A tyrosine on one of the target's loops lay at the heart of this site, within reach of three of the binder's helices. The target was a fungal killer toxin Kp4 domain-containing protein, and the binder was a helical minibinder of 92 residues. All structures and effects on binding described here came from computation, not measurement.

Target sequence: MHFTTLIASAVLALGVSAEGINCHGSSNCANAGFKLTGLLRTAQDLNDNKWYYNGQHIACWQALDKTGFCAFLQNTGGLPGKDIKKLLQELVNHGCAKCGSVPAFYPSDNDIKSHGMLTVNYVSKTNCNGLC

Starting binder sequence: QEDFDERAADLQQEFLQRIRFQDPKLFQQYNQAMDRIAQEAGDDGQSEETNQRQDRAFQRTFAQFLQNQGGDSSEQDRRLLEFFYDYNRRRA

This is the structural model for those sequences.
């Protein structure tokens, strides 16, 4: 069996809910200066009760040229800051170093078609209406 | 003030869950509109205009949900809708 280098088969057997998180993103996610743990730290300043809608840049790491990496929601309809903090923590706990996505109802319901997700990925133009 | 912010966030979550459960087609239309507004904004997804468009889409969806209940909506629900209009405008 050629499966041992892909740890996923053993994890799939034990953690169906872990299949909901991925660490994928733009090729720009290999940026040496950006770390997801840094974004999580910035996100601790989020107002727990502030509401964010799909596509809004919630928290960002901004490079000098205003490109960077942001957290944003996809297909959720909206979430408050307290849920966003929780989901970002789940991304870090999963082992994502840079970019990734986590279902909005992780781990109880990982169907992103029904409930959406929180994504951290490269954006070509960051802004600080959210956090930087 | 923190009590009002926490109350507003809790109510917004509760209403979205009520719409999701009781009128899933309306919820789907709402969520598609949110994605469309965000896609049209592109890199300006945090602009004040984009935020205001999404706020209005939420408010219209909530108003439509209450109207579709055919007189079952309470006066409390209508007052909460007015609260969301005022609250979101102040927070913009």

That tyrosine was Tyr53, and most of the site around it was also loop. The binder's first helix ran past the target's Asn49, Trp51 and Pro80 and reached His115. Its second helix faced the target's Asn54, Asn75 and Gly77. The following loop and third helix met the target's Tyr53, Gln56, His57 and Lys125. Every substitution was made in the binder, on the best design so far.

## Mutant 1: positions 10 and 20

With Asp10Tyr and Arg20Gln, the binder likely ranked far below the starting design. In the first helix, Asp10 had formed a salt bridge with the target's Lys82, while Arg20 had hydrogen-bonded to the target's Ser114 backbone and His115. The mutant could not be placed reliably on the target. Both substitutions removed a charge, and their effects could not be separated.

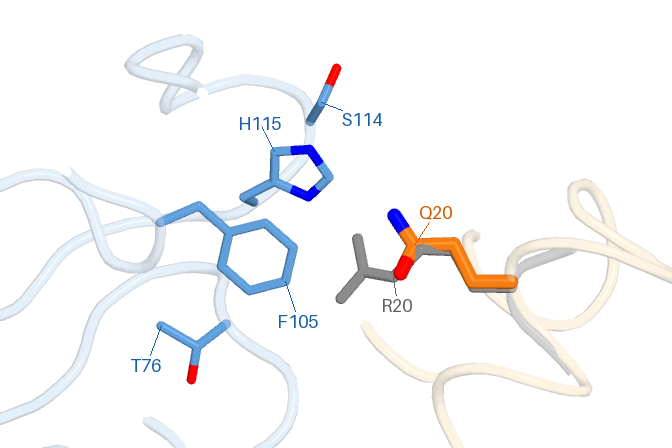
Arg20Gln, overlaid on the earlier pose near the target's Thr76, Phe105, Ser114 and His115, with the old side chain gray, the new one orange and target residues blue. Dashes in these pictures mark polar contacts in a single prediction; the text counts only contacts that most of the models share.

## Mutant 2: position 20

The predicted interface with Arg20Lys was far worse than that of the starting design, and no dependable pose emerged. Lysine kept the positive charge but lacked arginine's flat guanidinium group, which can donate hydrogen bonds in several directions and lie against a ring such as the target's His115. Charge alone was apparently not enough here.

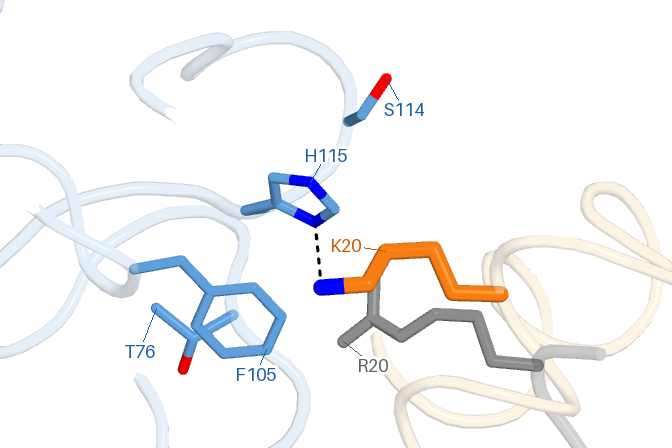
Arg20Lys beside the target's Thr76, Phe105, Ser114 and His115.

## Mutant 3: positions 34 and 54

As for Met34Gln with Gln54Leu, predicted binding improved greatly. Met34, in the second helix, had simply rested against the target's Tyr53 and Asn54. Glutamine kept that packing, extended it to Gly77, and hydrogen-bonded to the Asn54 side chain and the backbones of Asn54 and Gly77. In the third helix, Leu54 stayed against the target's Tyr53 but gave up glutamine's hydrogen bonds to the Asn54 backbone and Gln56.

The pair seemed to divide the work well, with an amide facing polar loop atoms and a hydrocarbon facing the ring, although neither was tested alone. Some hydrogen bonds elsewhere were lost, while the binder's Arg20 gained contact with the target's Phe105. Both substitutions were carried forward.

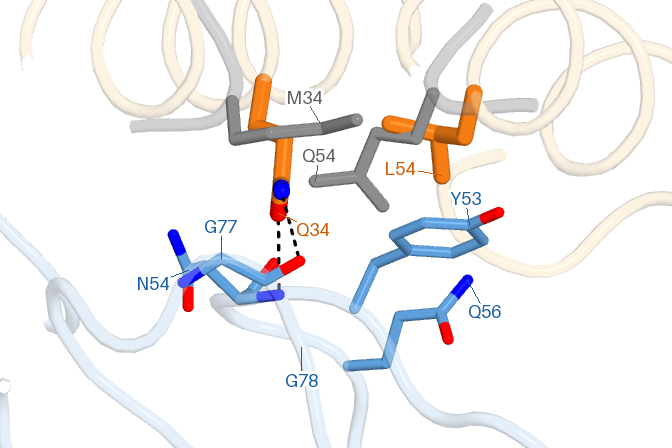
Met34Gln and Gln54Leu with the target's Tyr53, Asn54, Gln56, Gly77 and Gly78.

## Mutant 4: position 31

Within the binder, Asn31Asp sharply decreased the predicted affinity for the target. Asn31, in the second helix, had hydrogen-bonded to the target's Asn54, Asn75 and Gly77 backbone, and the mutant had no trustworthy pose. Aspartate is nearly the same shape, but it cannot donate a hydrogen bond as an amide does, and its charge was probably costly to enclose among these loops.

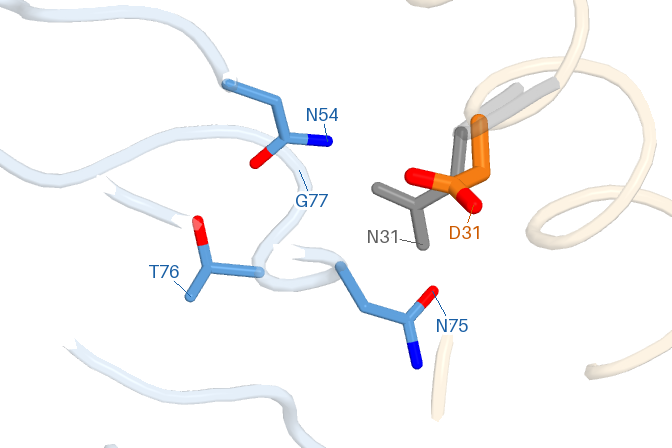
Asn31Asp, overlaid on the earlier pose, with the target's Asn54, Asn75, Thr76 and Gly77.

## Mutant 5: positions 6 and 47

With Glu6Asp and Ser47Pro, predicted binding weakened greatly, leaving the binder's placement uncertain. Glu6, early in the first helix, had lain against the target's Asn49, whereas Ser47, in the binder's loop, had made no lasting contact. Aspartate is shorter and less suited to helices than glutamate, and proline restricts the backbone, so either could have been responsible.

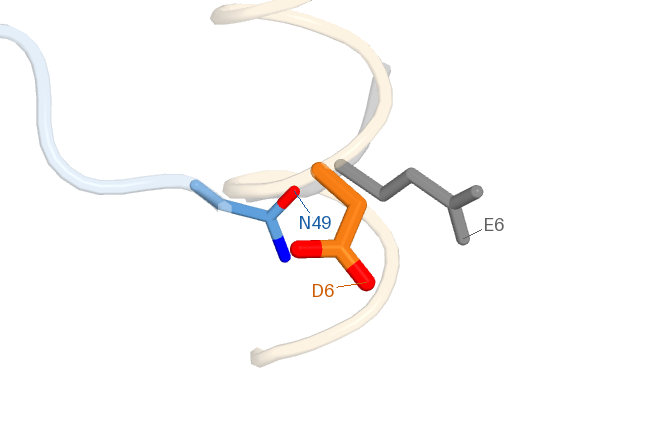
Glu6Asp, overlaid on the earlier pose, beside the target's Asn49.

## Mutant 6: positions 9, 10, 30 and 54

With Ala9Lys, Asp10Glu, Tyr30Ser and Leu54Phe, the binder likely ranked far below the best design so far. The pose shifted. Lys9 kept alanine's contact with the target's Asn49 and reached Pro80, but brought its positive charge close to Lys82. Glu10 lost the salt bridge to that same lysine, and Ser30 lost tyrosine's packing and hydrogen bond at the target's Gly77. Phe54 touched the target's Gln56 as well as Tyr53. Repulsion and lost contacts plausibly outweighed the gains, though no single substitution could be blamed.

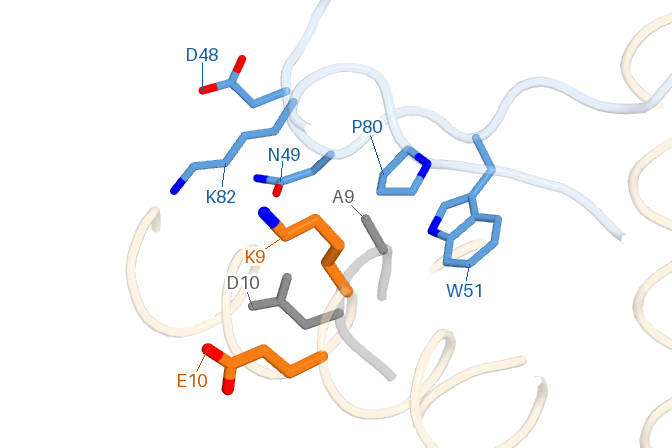
Ala9Lys and Asp10Glu near the target's Asp48, Asn49, Trp51, Pro80 and Lys82.

## Mutant 7: positions 13, 17, 31 and 34

The interface with Gln13Ala, Gln17Phe, Asn31Tyr and Gln34His was likely far worse than that of the best design so far. No reliable complex was modelled. Gln13 had touched the target's Trp51 and Pro80 and hydrogen-bonded to Asp83, while Gln17 had touched Phe105. Rings at binder positions 31 and 34 replaced the amides bonded to the target's Asn54 and Gly77, and may have been too bulky, but the four effects were entangled.

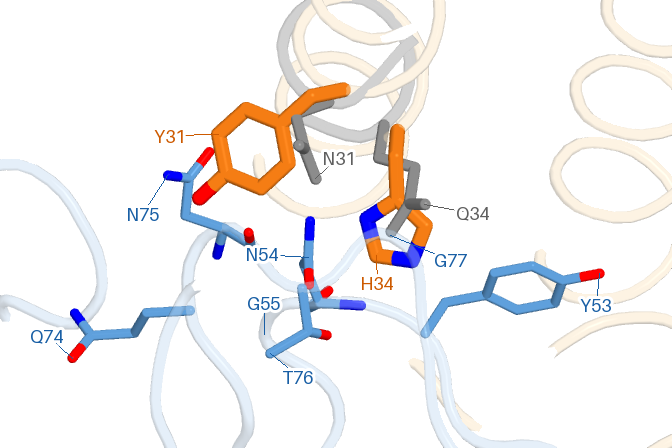
Asn31Tyr and Gln34His, overlaid on the earlier pose, with the target's Tyr53, Asn54, Asn75 and Gly77.

## Mutant 8: positions 9, 31, 43 and 55

In the case of Ala9Leu, Asn31Gln, Asp43Glu and Asp55Gln, predicted binding suffered badly, and the model found no convincing pose. Ala9 had sat against the target's Asn49, Asn31 had bonded around Asn75, Asp43 had formed a salt bridge with Lys125, and Asp55 had hydrogen-bonded to Tyr53. Every replacement was longer than the original, which may have crowded the interface or misplaced its polar groups.

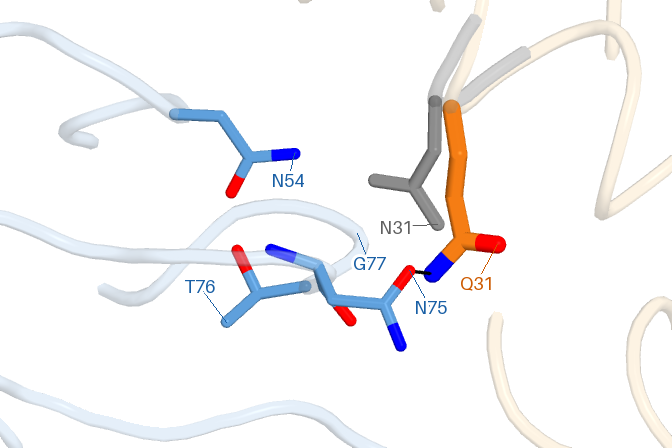
Asn31Gln with the target's Asn54, Asn75, Thr76 and Gly77.

## Mutant 9: position 12

The Gln12Arg substitution greatly decreased the binder's predicted affinity. Yet arginine, like glutamine at this first-helix position, lay against the target's Trp51 and hydrogen-bonded to Tyr53. Farther away, the binder's Arg20 rearranged around the target's Ser114 and His115, and the binder's Phe21 and Phe27 lost contact with Phe105 and Thr76, respectively. The local contacts did not explain the drop.

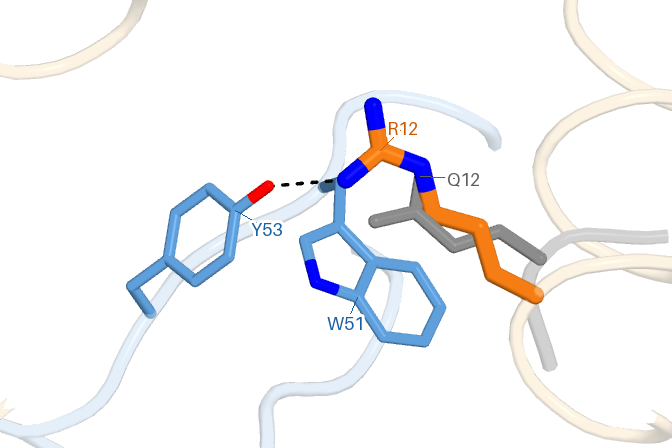
Gln12Arg beside the target's Trp51 and Tyr53.

## Mutant 10: positions 6 and 21

With Glu6His and Phe21His, computed binding fell steeply, and the pose became unreliable. Glu6 had touched the target's Asn49, while Phe21, farther along the first helix, had nestled against Phe105 and His115. A smaller, more polar ring might have suited that aromatic patch poorly, but the change at position 6 could also have contributed.

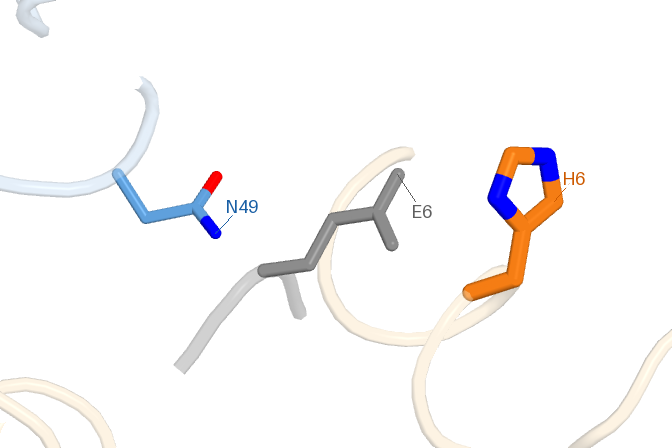
Glu6His, overlaid on the earlier pose, beside the target's Asn49.

## Mutant 11: positions 16 and 35

With Leu16Ser and Asp35Phe, the binder likely ranked far below the best design so far, and it could not be positioned with confidence. Leu16, in the first helix, had lain against the target's Trp51 and Gly77, a nonpolar contact that small, polar serine would struggle to replace. Asp35, in the second helix, had only grazed the target's Asn54, although a bulky ring there might have done separate harm.

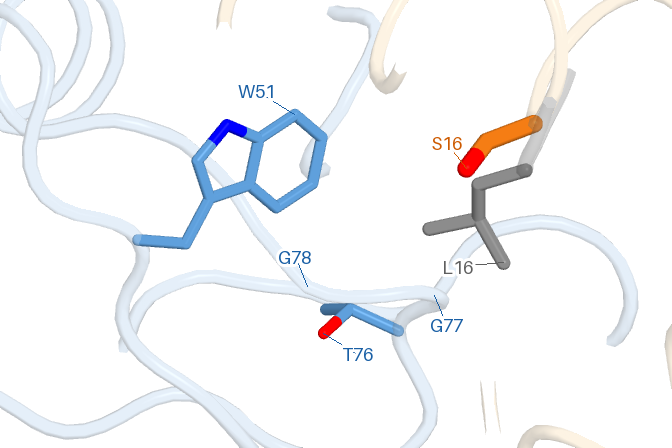
Leu16Ser with the target's Trp51, Thr76, Gly77 and Gly78.

## Mutant 12: position 51

The modelled interface with Asn51Gln was far worse than that of the best design so far. The binder's Asn51, in the third helix, had hydrogen-bonded to the target's Gln56, and the mutant yielded no credible pose. Glutamine offered the same amide one carbon farther out, which suggested that reach mattered as well as chemistry.

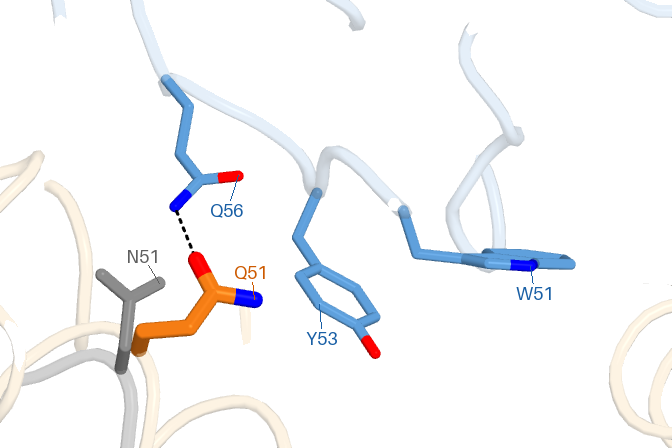
Asn51Gln near the target's Trp51, Tyr53 and Gln56.

## Mutant 13: position 6

As for Glu6Lys, predicted binding improved. Lysine rested against the target's Asn49 just as glutamate had, and the binder's Asn31 gained a hydrogen bond to the target's Thr76 backbone. Reversing the charge may have helped in this acidic stretch of the binder's first helix, but no new salt bridge to the target accounted for the gain. Lys6 was carried forward.

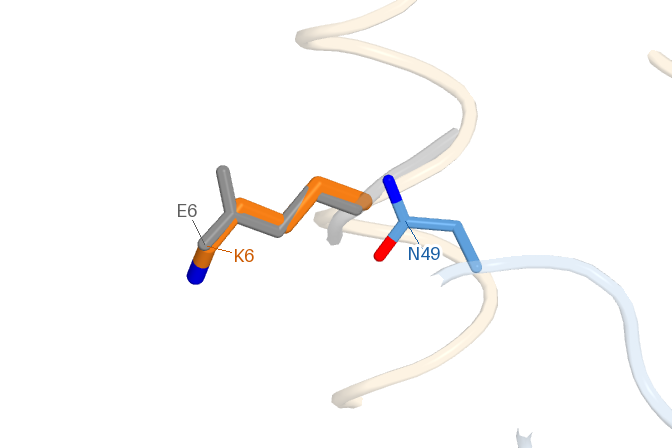
Glu6Lys beside the target's Asn49.

## Mutant 14: position 46

Within the binder's loop, Gln46Asn left the predicted affinity about the same. Asparagine kept the hydrogen bond to the target's His57 backbone and the contact with Asn127, but no longer packed against Gln56 or His57. The binder's Leu54 picked up contact with Gln56. Either amide length seemed acceptable, and the best design so far stayed unchanged.

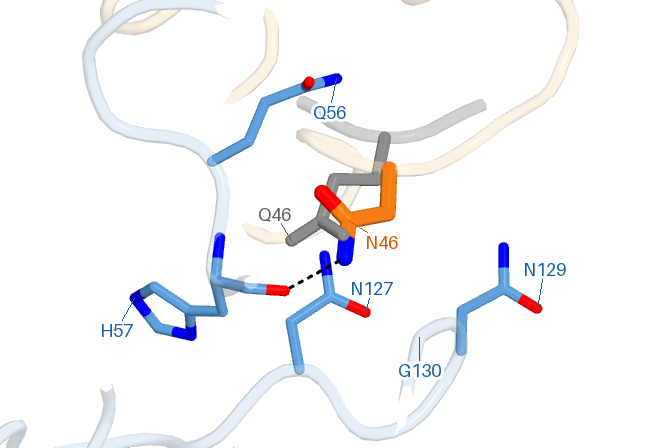
Gln46Asn with the target's Gln56, His57, Asn127, Asn129 and Gly130.

## Mutant 15: position 31

With Asn31Asp, now on the design carrying Lys6, predicted binding weakened drastically. Here Asn31 had bonded to the target's Asn54 and Asn75 and to the backbones of Thr76 and Gly77. Aspartate again gave no dependable pose, reinforcing the inference that these loops called for a neutral group able to donate hydrogen bonds.

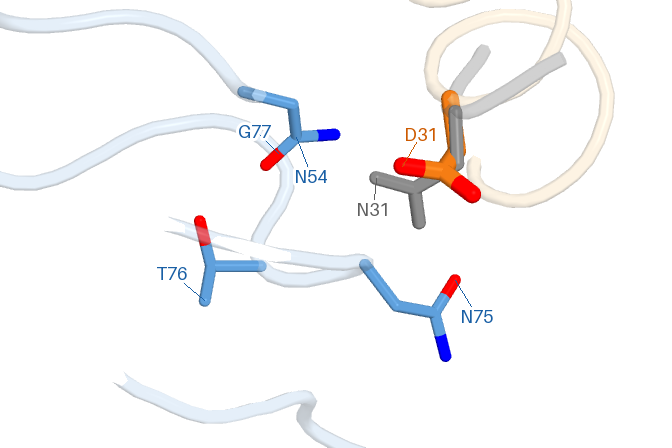
Asn31Asp, overlaid on the earlier pose, among the target's Asn54, Asn75, Thr76 and Gly77.

## Mutant 16: positions 12, 30, 46 and 91

With Gln12Arg, Tyr30Phe, Gln46Asn and Arg91Gln, the binder likely ranked above the best design so far. Arg12 kept glutamine's contacts with the target's Trp51 and Tyr53, and Asn46 again engaged His57 and Asn127. Phe30 still covered the target's Gly77, despite losing the hydrogen bond to its backbone. Position 91, in the fourth helix, made no persistent target contact before or after. The binder's Phe58 gained packing against the target's Trp51 and Tyr53.

All four substitutions were carried forward, but none could be credited individually. Gln12Arg alone had been predicted to do great harm in an earlier design, so its effect apparently depended on the rest of the sequence.

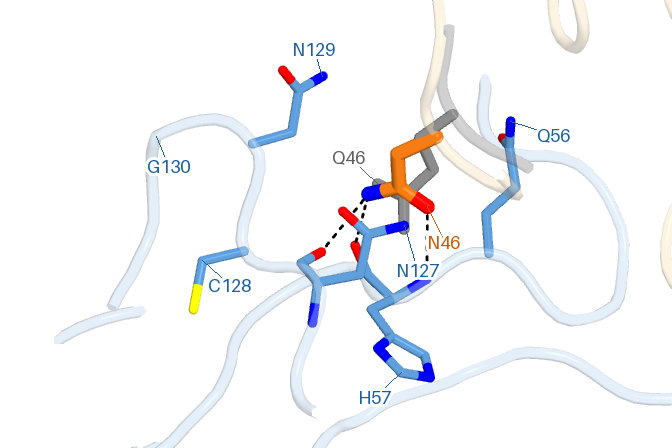
Gln46Asn near the target's Gln56, His57, Asn127 and Asn129.

## Mutant 17: position 13

The interface with Gln13Thr was likely about equal to that of the best design so far. Threonine only brushed the target's Trp51 and Pro80 and lost glutamine's hydrogen bond to Asp83, while the binder's Arg20 stopped packing against His115. Gln13's contacts therefore seemed dispensable in this design, but the substitution was not adopted.

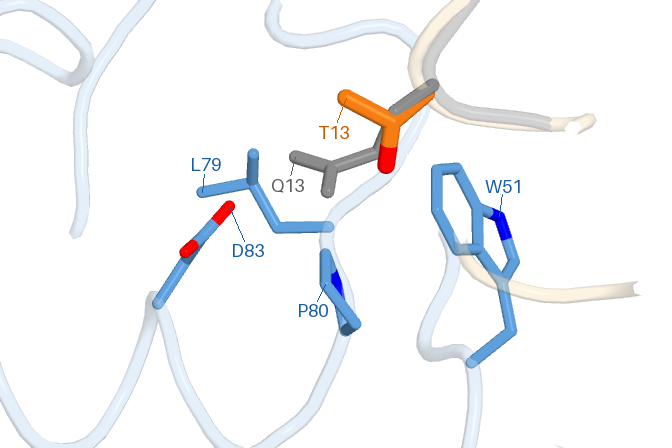
Gln13Thr with the target's Trp51, Leu79, Pro80 and Asp83.

## Mutant 18: positions 46 and 51

In the case of Asn46Met with Asn51Ser, predicted binding suffered. Methionine spread over the target's Tyr52, Gln56, Asn129 and Gly130, but gave up the hydrogen bond to the His57 backbone. Ser51 scarcely reached the target's Gln56, to which asparagine had bonded. Elsewhere, the binder's Phe21 lost its aromatic partners, Phe58 left the target's Trp51, and Lys6 came near the target's like-charged Lys82. The new packing apparently did not repay these losses, and neither substitution was kept.

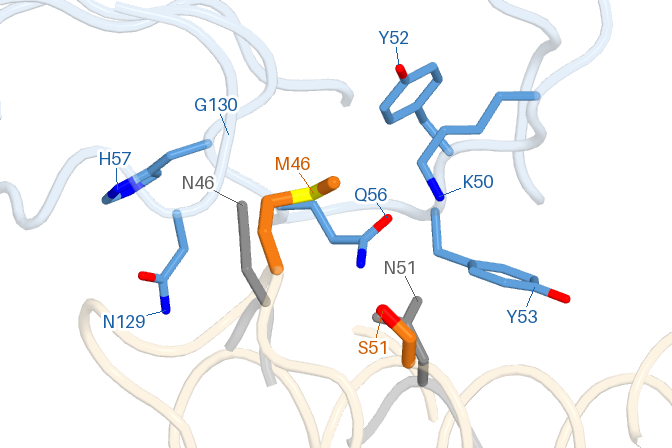
Asn46Met and Asn51Ser with the target's Tyr52, Gln56, His57, Asn129 and Gly130.

## The resulting design

The best design overall was mutant 16, carrying Glu6Lys, Gln12Arg, Tyr30Phe, Met34Gln, Gln46Asn, Gln54Leu and Arg91Gln. It had a confidently modelled interface and was predicted to bind far better than the starting design.

Final binder sequence: QEDFDKRAADLRQEFLQRIRFQDPKLFQQFNQAQDRIAQEAGDDGNSEETNQRLDRAFQRTFAQFLQNQGGDSSEQDRRLLEFFYDYNRRQA

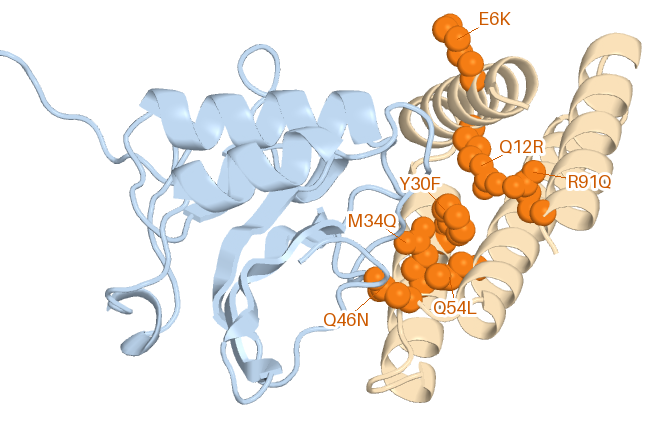
The whole final complex, with the target pale blue, the binder pale orange and side chains that differ from the start as orange spheres.

## What the target wanted

The predictions favored neutral amides of the proper length against the target's polar loops. The binder's Asn31 and Gln34 served the Asn54 and Asn75–Gly77 region, and its Asn51 met Gln56. At binder position 46, either asparagine or glutamine reached the target's His57 backbone.

Around these, the favored design placed nonpolar side chains on rings and backbone: Leu16 and Phe58 on the target's Trp51, Leu54 and Phe58 on Tyr53, Phe27 and Phe30 on Gly77, and Phe21 on Phe105 and His115. It also retained Arg20 by that last pair, Asp43 opposite the target's Lys125, and Asp55 bonded to Tyr53. Of these, only Arg20 was tested alone. Lysine was preferred to glutamate at binder position 6, while position 13 tolerated threonine.

The clearest substitutions to avoid, by these predictions, were Arg20Lys, Asn31Asp and Asn51Gln, each conservative on paper. Arginine at position 12 was favorable only as part of a combination, and positive charge close to the target's Lys82 appeared in mutants predicted to bind worse.